Interviewer: The target is an IS110 family transposase from Actinomycetes.

Target sequence: MSMLAELVEVVIGVGTHKHTHTAAVLDARTGAVQDRATVDADPDGYAQLLSLAERRSGLRAWAIEGTGGYGAGLARHLADAGELVVELDRPRRPARRSP

Starting minibinder: SEEEEEEELKRELALIVAQLLYYAVIDGEDFTLEEAEEYYARLEEVVEKMPPERRKEYEEFVEEIMEGVREEVRRREEAQ

Designer: All structures and binding outcomes here are predictions, with no experimental measurements behind them.

Interviewer: Are V to L at position 17 and E to W at position 35 of the binder likely to hurt the interaction?

Designer: Yes, they likely hurt it badly. Binder V17 rests against target V8, and binder E35 forms a salt bridge with target R92. Neither replacement keeps a steady contact, and either could be responsible. The starting design remains the template, the best so far.

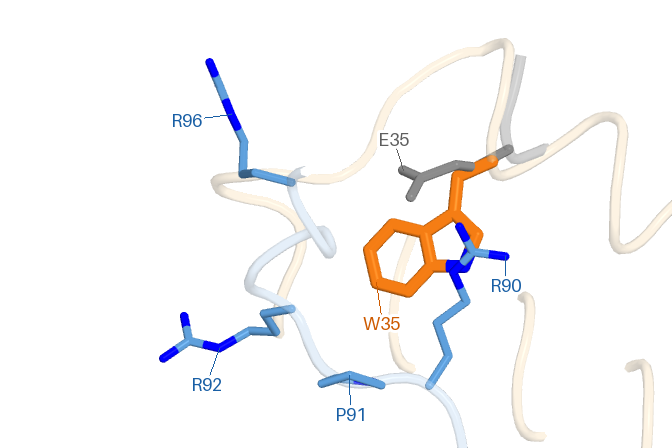
E to W at position 35 near target R90, P91, R92 and R96, with the old side chain gray, the new one orange and the target's residues blue. Only one of the repeated predictions is pictured each time, with dashes for its possible hydrogen bonds; the description keeps to bonds found in a majority of the models.

Interviewer: Do L to K at position 15, D to K at 27 and E to R at 64 improve binding?

Designer: No, predicted binding is far worse. Binder L15 lies on target L84, V85 and V86; lysine loses V85 and brings a charge to a greasy patch. Binder R64 gives up the salt bridge to target R29. Together these plausibly outweigh the new bridge from binder K27 to target E65.

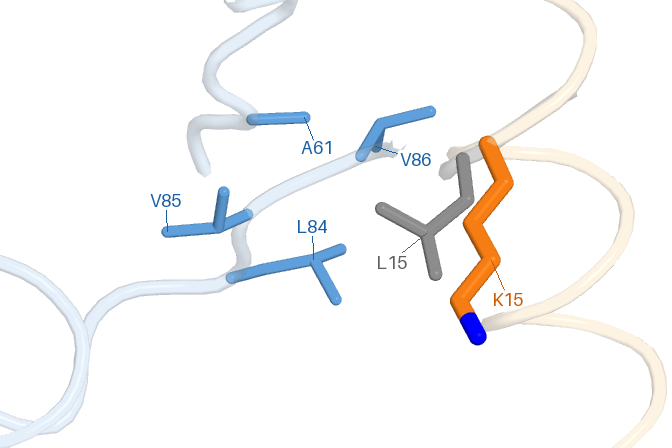
L to K at position 15, with target A61, L84, V85 and V86.

Interviewer: What is the expected effect of L to T at position 21, F to M at 31 and F to Y at 61?

Designer: They are expected to diminish binding. Binder position 21 trades target V11 and A28 for L26, while position 31 hardly participates either way. Binder F61 covers target L4, L7, V8 and R29; tyrosine keeps L7 and hydrogen-bonds to the V8 backbone. Lost nonpolar packing may be the cost.

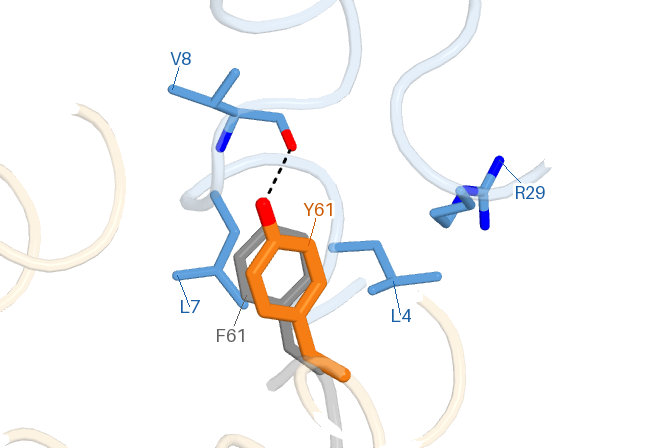
F to Y at position 61, with target L4, L7, V8 and R29.

Interviewer: Does the variant with L to M at position 13 and Y to H at both 22 and 23 beat the template?

Designer: No, it is a poorer binder in the predictions. Binder position 13 only grazes target L7 either way, and H22 keeps the tyrosine's neighbors. Binder H23, however, loses target R92 and scarcely reaches L88. The smaller, more polar rings probably cover this surface less well.

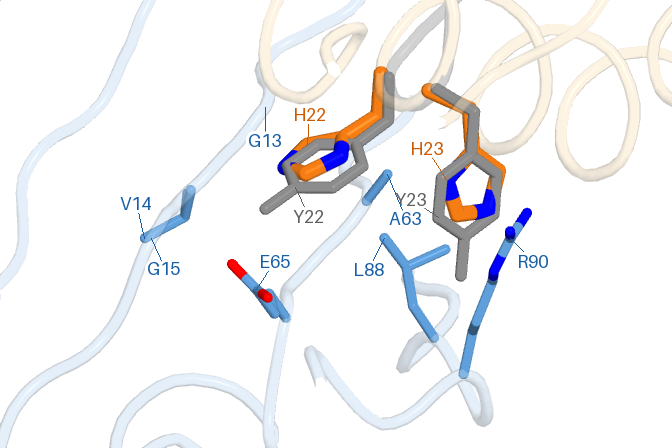
Y to H at positions 22 and 23, with target G13, A63, E65, L88 and R90.

Interviewer: Does Q to E at position 19 reduce affinity?

Designer: No, it raises predicted affinity, and this variant becomes the template. Binder Q19 touches target V86 and L88, while glutamate keeps only L88, so the contacts don't explain the gain. A negative charge might suit the target's nearby arginines, but no salt bridge appears.

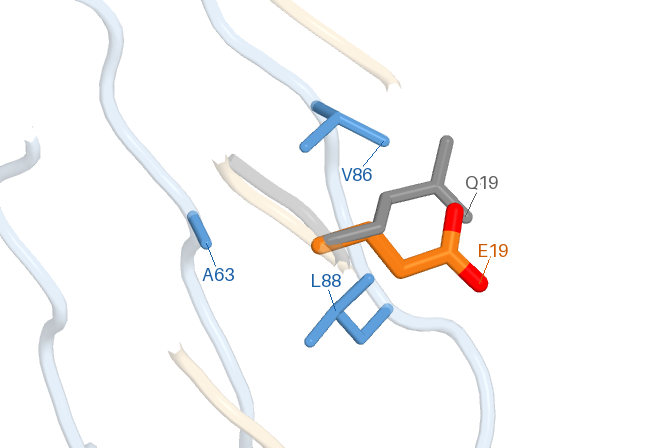
Q to E at position 19, with target A63, V86 and L88.

Interviewer: Is the interaction likely to be reinforced by R to A at position 11?

Designer: No, it is likely undermined. Binder R11 leans on target L84, which alanine can hardly reach. Arginine's long carbon stem seems to serve as packing here.

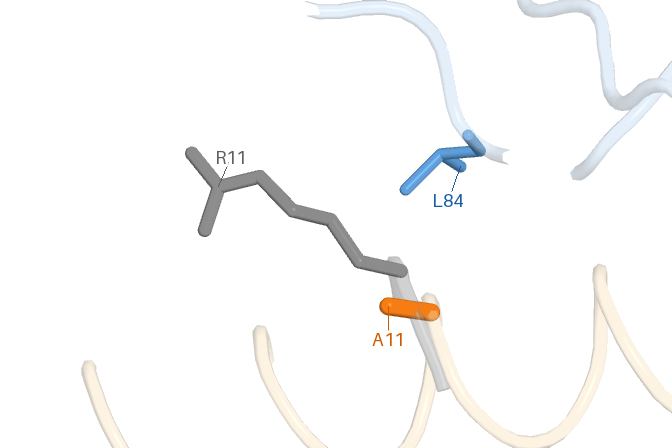
R to A at position 11, with target L84.

Interviewer: Would A to V at position 14, F to L at 61 and I to Y at 65 hurt the interaction?

Designer: Yes, severely, according to the predictions. Binder V14 adds target L7 and L84, and binder Y65 hydrogen-bonds to the target's A28 backbone. But binder L61 leaves target V8 and R29 for the start of that chain, and binder A18 loses target A61. The reshaped surface may sit less snugly, though no single edit can be blamed.

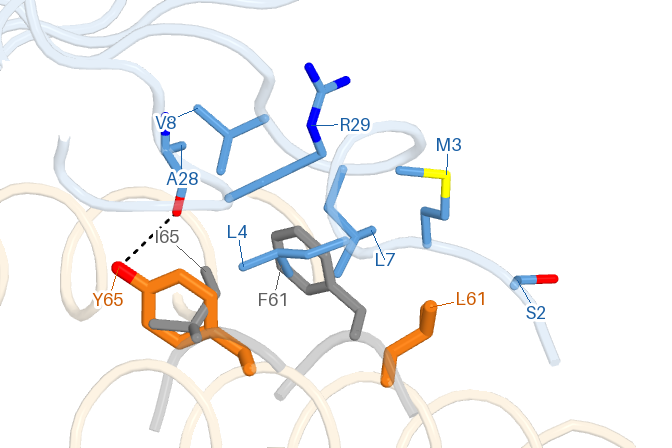
F to L at position 61 and I to Y at 65, with target S2, M3, L4, L7, V8, A28 and R29.

Interviewer: Does Y to H at position 58 make it bind better?

Designer: No, it is predicted to bind worse. Binder Y58 sits against target L7, and histidine only brushes it. That leucine apparently favors the larger, less polar ring.

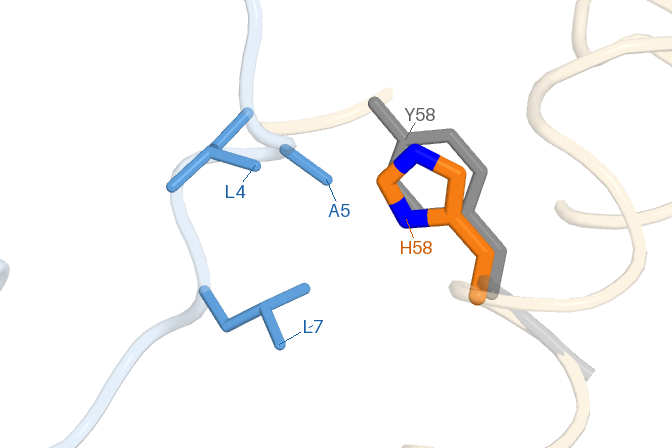
Y to H at position 58, with target L4, A5 and L7.

Interviewer: What should we expect from E to D at position 35?

Designer: Essentially no effect on predicted binding, so the template stays. Aspartate keeps the salt bridge to target R92 and adds R93, while binder Y22 loses its packing against target E65. The extra charge pair brings no evident net benefit.

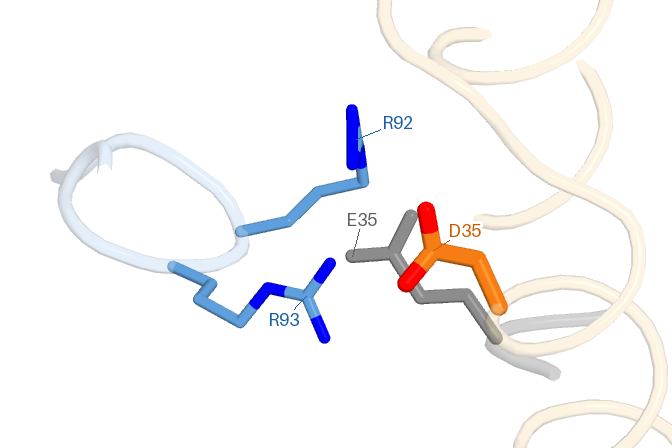
E to D at position 35, with target R92 and R93.

Interviewer: Is the variant with A to W at position 18 and F to V at 61 a better binder?

Designer: No, it is predicted to be far poorer, and no reliable bound arrangement emerges. In the template, binder A18 nestles against target V11 and A61. Tryptophan probably crowds that spot, while valine removes the ring that covers target L7, V8 and R29.

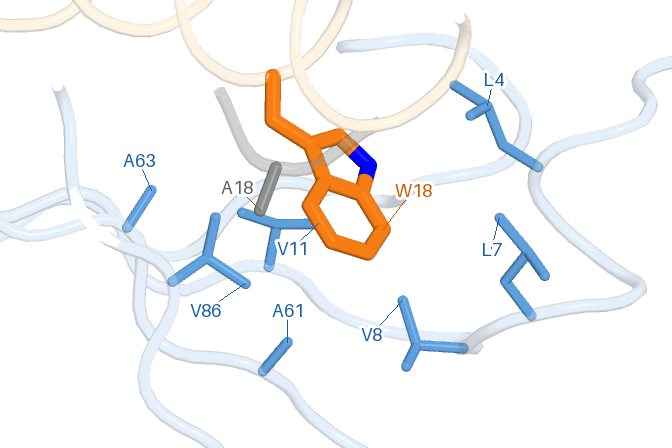
A to W at position 18, with target L7, V8, V11, A61, A63 and V86.

Interviewer: Does Y to A at position 22 lower affinity?

Designer: Yes, it sharply lowers predicted affinity. Binder Y22 spans target G13, A63, E65 and L88 and hydrogen-bonds to E65. Alanine retains only L88. The small glycine and alanine on the target's strands leave room that a large ring seems well suited to fill.

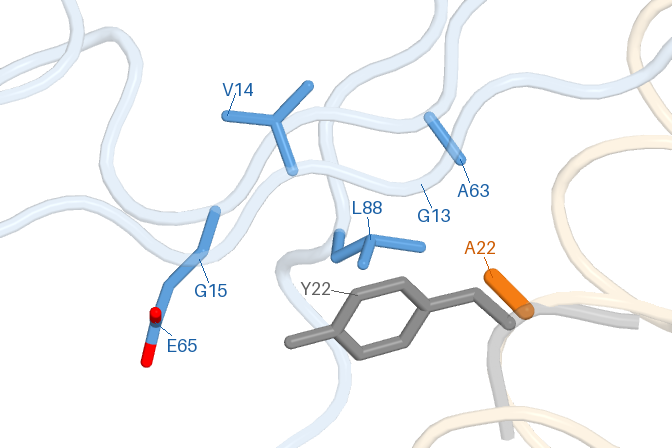
Y to A at position 22, with target G13, A63, E65 and L88.

Interviewer: Are L to Q at position 21 and E to R at 72 likely to reinforce the interaction?

Designer: Yes, they likely reinforce it, and both enter the template. Binder Q21 exchanges packing on target V11 and A28 for a hydrogen bond to the A28 backbone. Binder position 72, previously without a steady partner, now bonds to the target's T30 backbone, and binder V25 gains target G31. This loop seems to welcome long polar side chains, though the credit can't be divided.

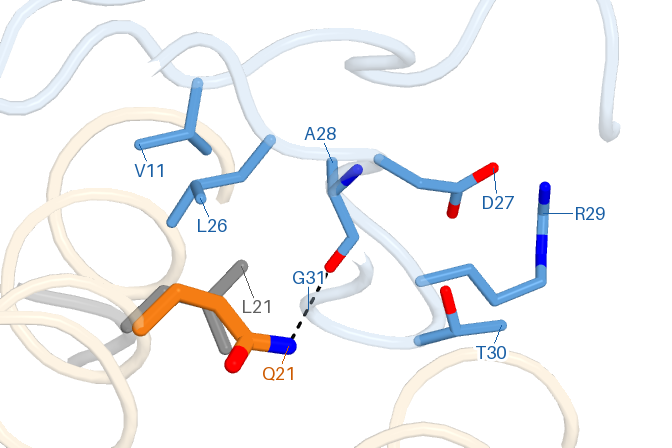
L to Q at position 21, with target V11, L26, A28, R29, T30 and G31.

Interviewer: Is R to A at position 75 likely to do harm?

Designer: No, the interaction probably stays the same. Neither side chain makes steady contact with the target, and the template keeps R75.

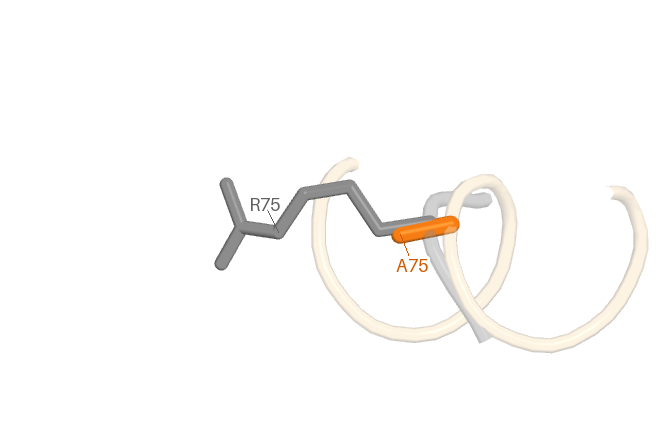
R to A at position 75, with no target residue close enough to draw.

Interviewer: Do A to E at position 18 and I to Y at 65 strengthen binding?

Designer: No, predicted binding is much weaker, and the model cannot place the binder with confidence. Glutamate would push a charge into the nonpolar spot by target V11 and A61. Tyrosine also adds bulk where binder I65 meets target R29, so both may contribute.

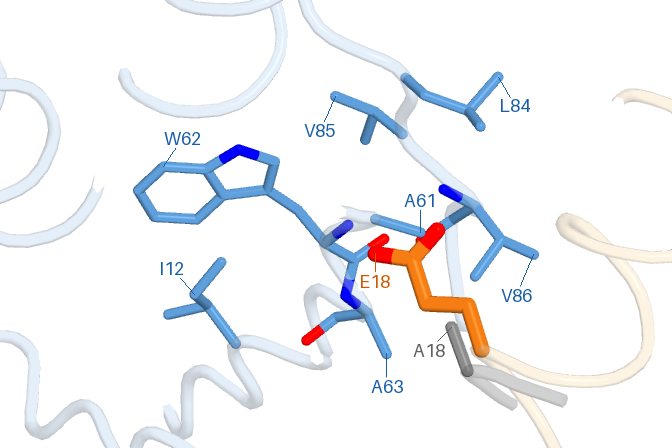
A to E at position 18, laid onto the template's pose, with target I12, A61, W62, A63 and V86.

Interviewer: What is the expected effect of K to I at position 10, E to K at 57 and G to N at 68?

Designer: They are expected to enhance binding, and all three join the template. Binder K57 moves from target M3 to A5, bonding to its backbone. Binder N68, where glycine had no steady contact, bonds to the target's R29 backbone and rests on T30. Binder I10 only skims the target, where lysine lay against M3 and L7. The backbone bonds are a plausible source of the gain, which comes even though binder Y22 loses its hydrogen bond to target E65.

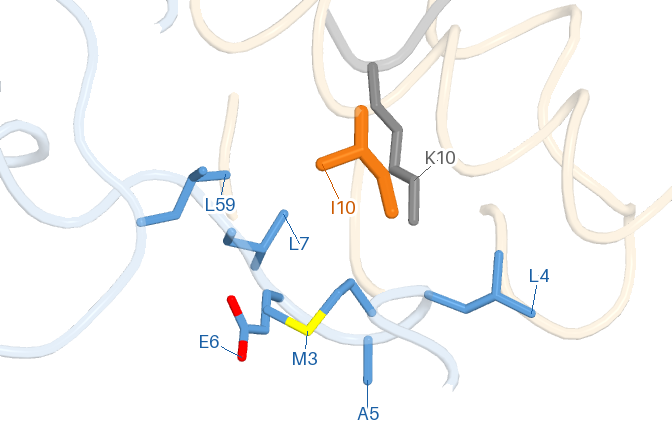
K to I at position 10, with target M3, L4, A5, E6, L7 and L59.

Interviewer: Does E to Q at position 35 give a better binder than the template?

Designer: No, they are predicted to be on par, and E35 stays. Glutamine loses the salt bridges to target R92 and R93, so these look dispensable. The earlier drop with tryptophan here may therefore reflect its bulk or the accompanying edit at binder position 17.

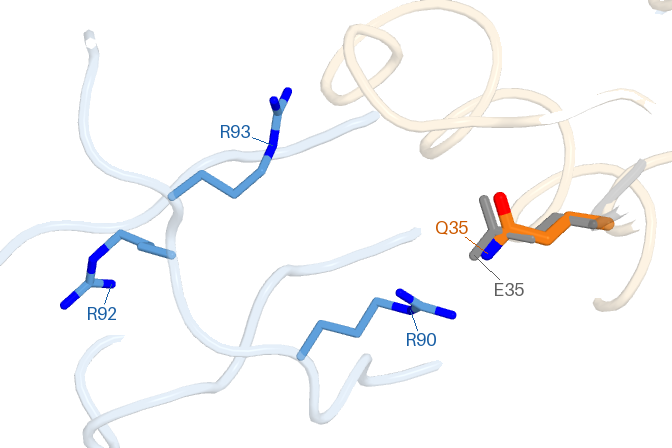
E to Q at position 35, with target R90, R92 and R93.

Interviewer: Does A to R at position 18 reduce affinity?

Designer: Yes, predicted affinity falls steeply, with no dependable pose. As a lone edit, it shows that this position matters. A long, charged side chain presumably cannot fit where alanine meets target V11 and A61.

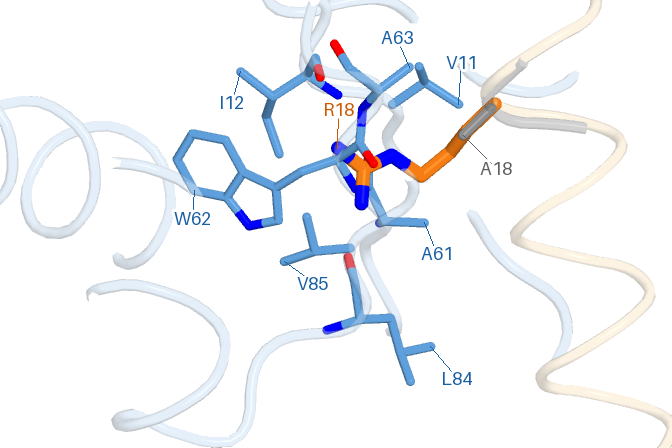
A to R at position 18, laid onto the template's pose, with target V11, I12, A61, W62 and A63.

Interviewer: Is A to W at position 18, by itself, likely to reinforce the interaction?

Designer: No, it likely undermines it. Tryptophan reaches widely, including target V11, G13, L26 and L88, but the binder shifts. Binder A14 loses target V8, and binder L15 loses target L84 and V85. Accommodating the ring seems to cost more than its contacts return.

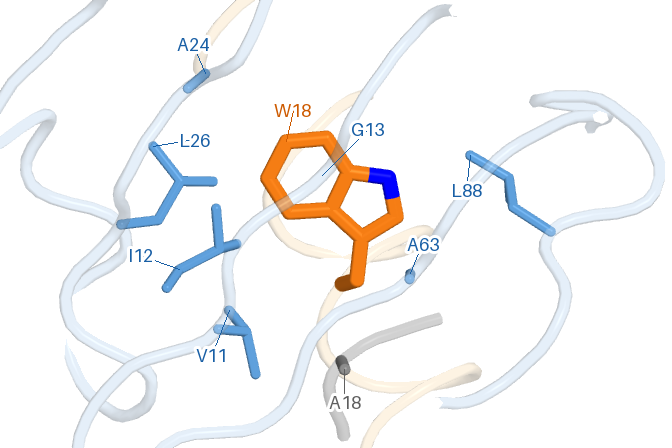
A to W at position 18, with target V11, I12, G13, A24, L26, A63 and L88.

Interviewer: Which design is best overall?

Designer: The one with Q to E at position 19, L to Q at 21, E to R at 72, K to I at 10, E to K at 57 and G to N at 68. It is predicted to bind far better than the start, with a confidently modelled interface.

Final sequence: SEEEEEEELIRELALIVAELQYYAVIDGEDFTLEEAEEYYARLEEVVEKMPPERRKKYEEFVEEIMENVRERVRRREEAQ

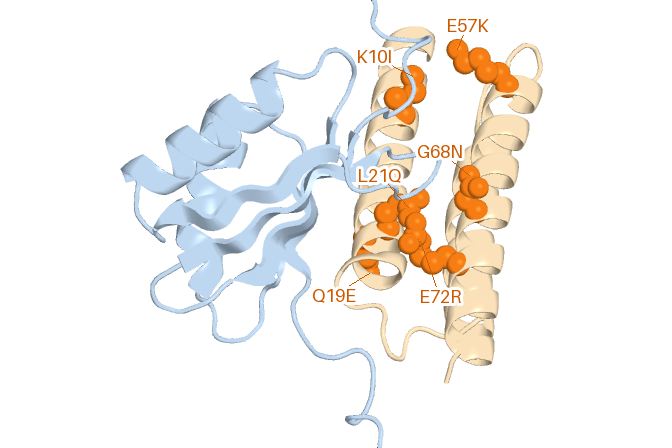
The whole final complex, with the target pale blue, the binder pale orange and the side chains that differ from the start as orange spheres.

Interviewer: What does this target want from a binder?

Designer: The predictions favor a first helix fitted closely to the target's strands, with tiny A18 against target V11 and A61 and large Y22 over target G13, A63 and L88. Binder R11 supplies a long stem for target L84, and E19 is preferred to glutamine. Binder L15, V17 and Y23 look worth keeping, though they change only alongside other edits.

On the third helix, the predictions favor aromatic Y58 and probably F61 against the target's L7 region. Around that core, the improved variants offer hydrogen bonds to the target's loop backbone, from binder Q21, N68 and R72 to A28 through T30, and from binder K57 to A5.

They disfavor bulk or charge at binder position 18, smaller replacements for the interface aromatics, and probably charge at position 15. The salt bridges from binder position 35 appear optional, and more contacts help little if they displace the core.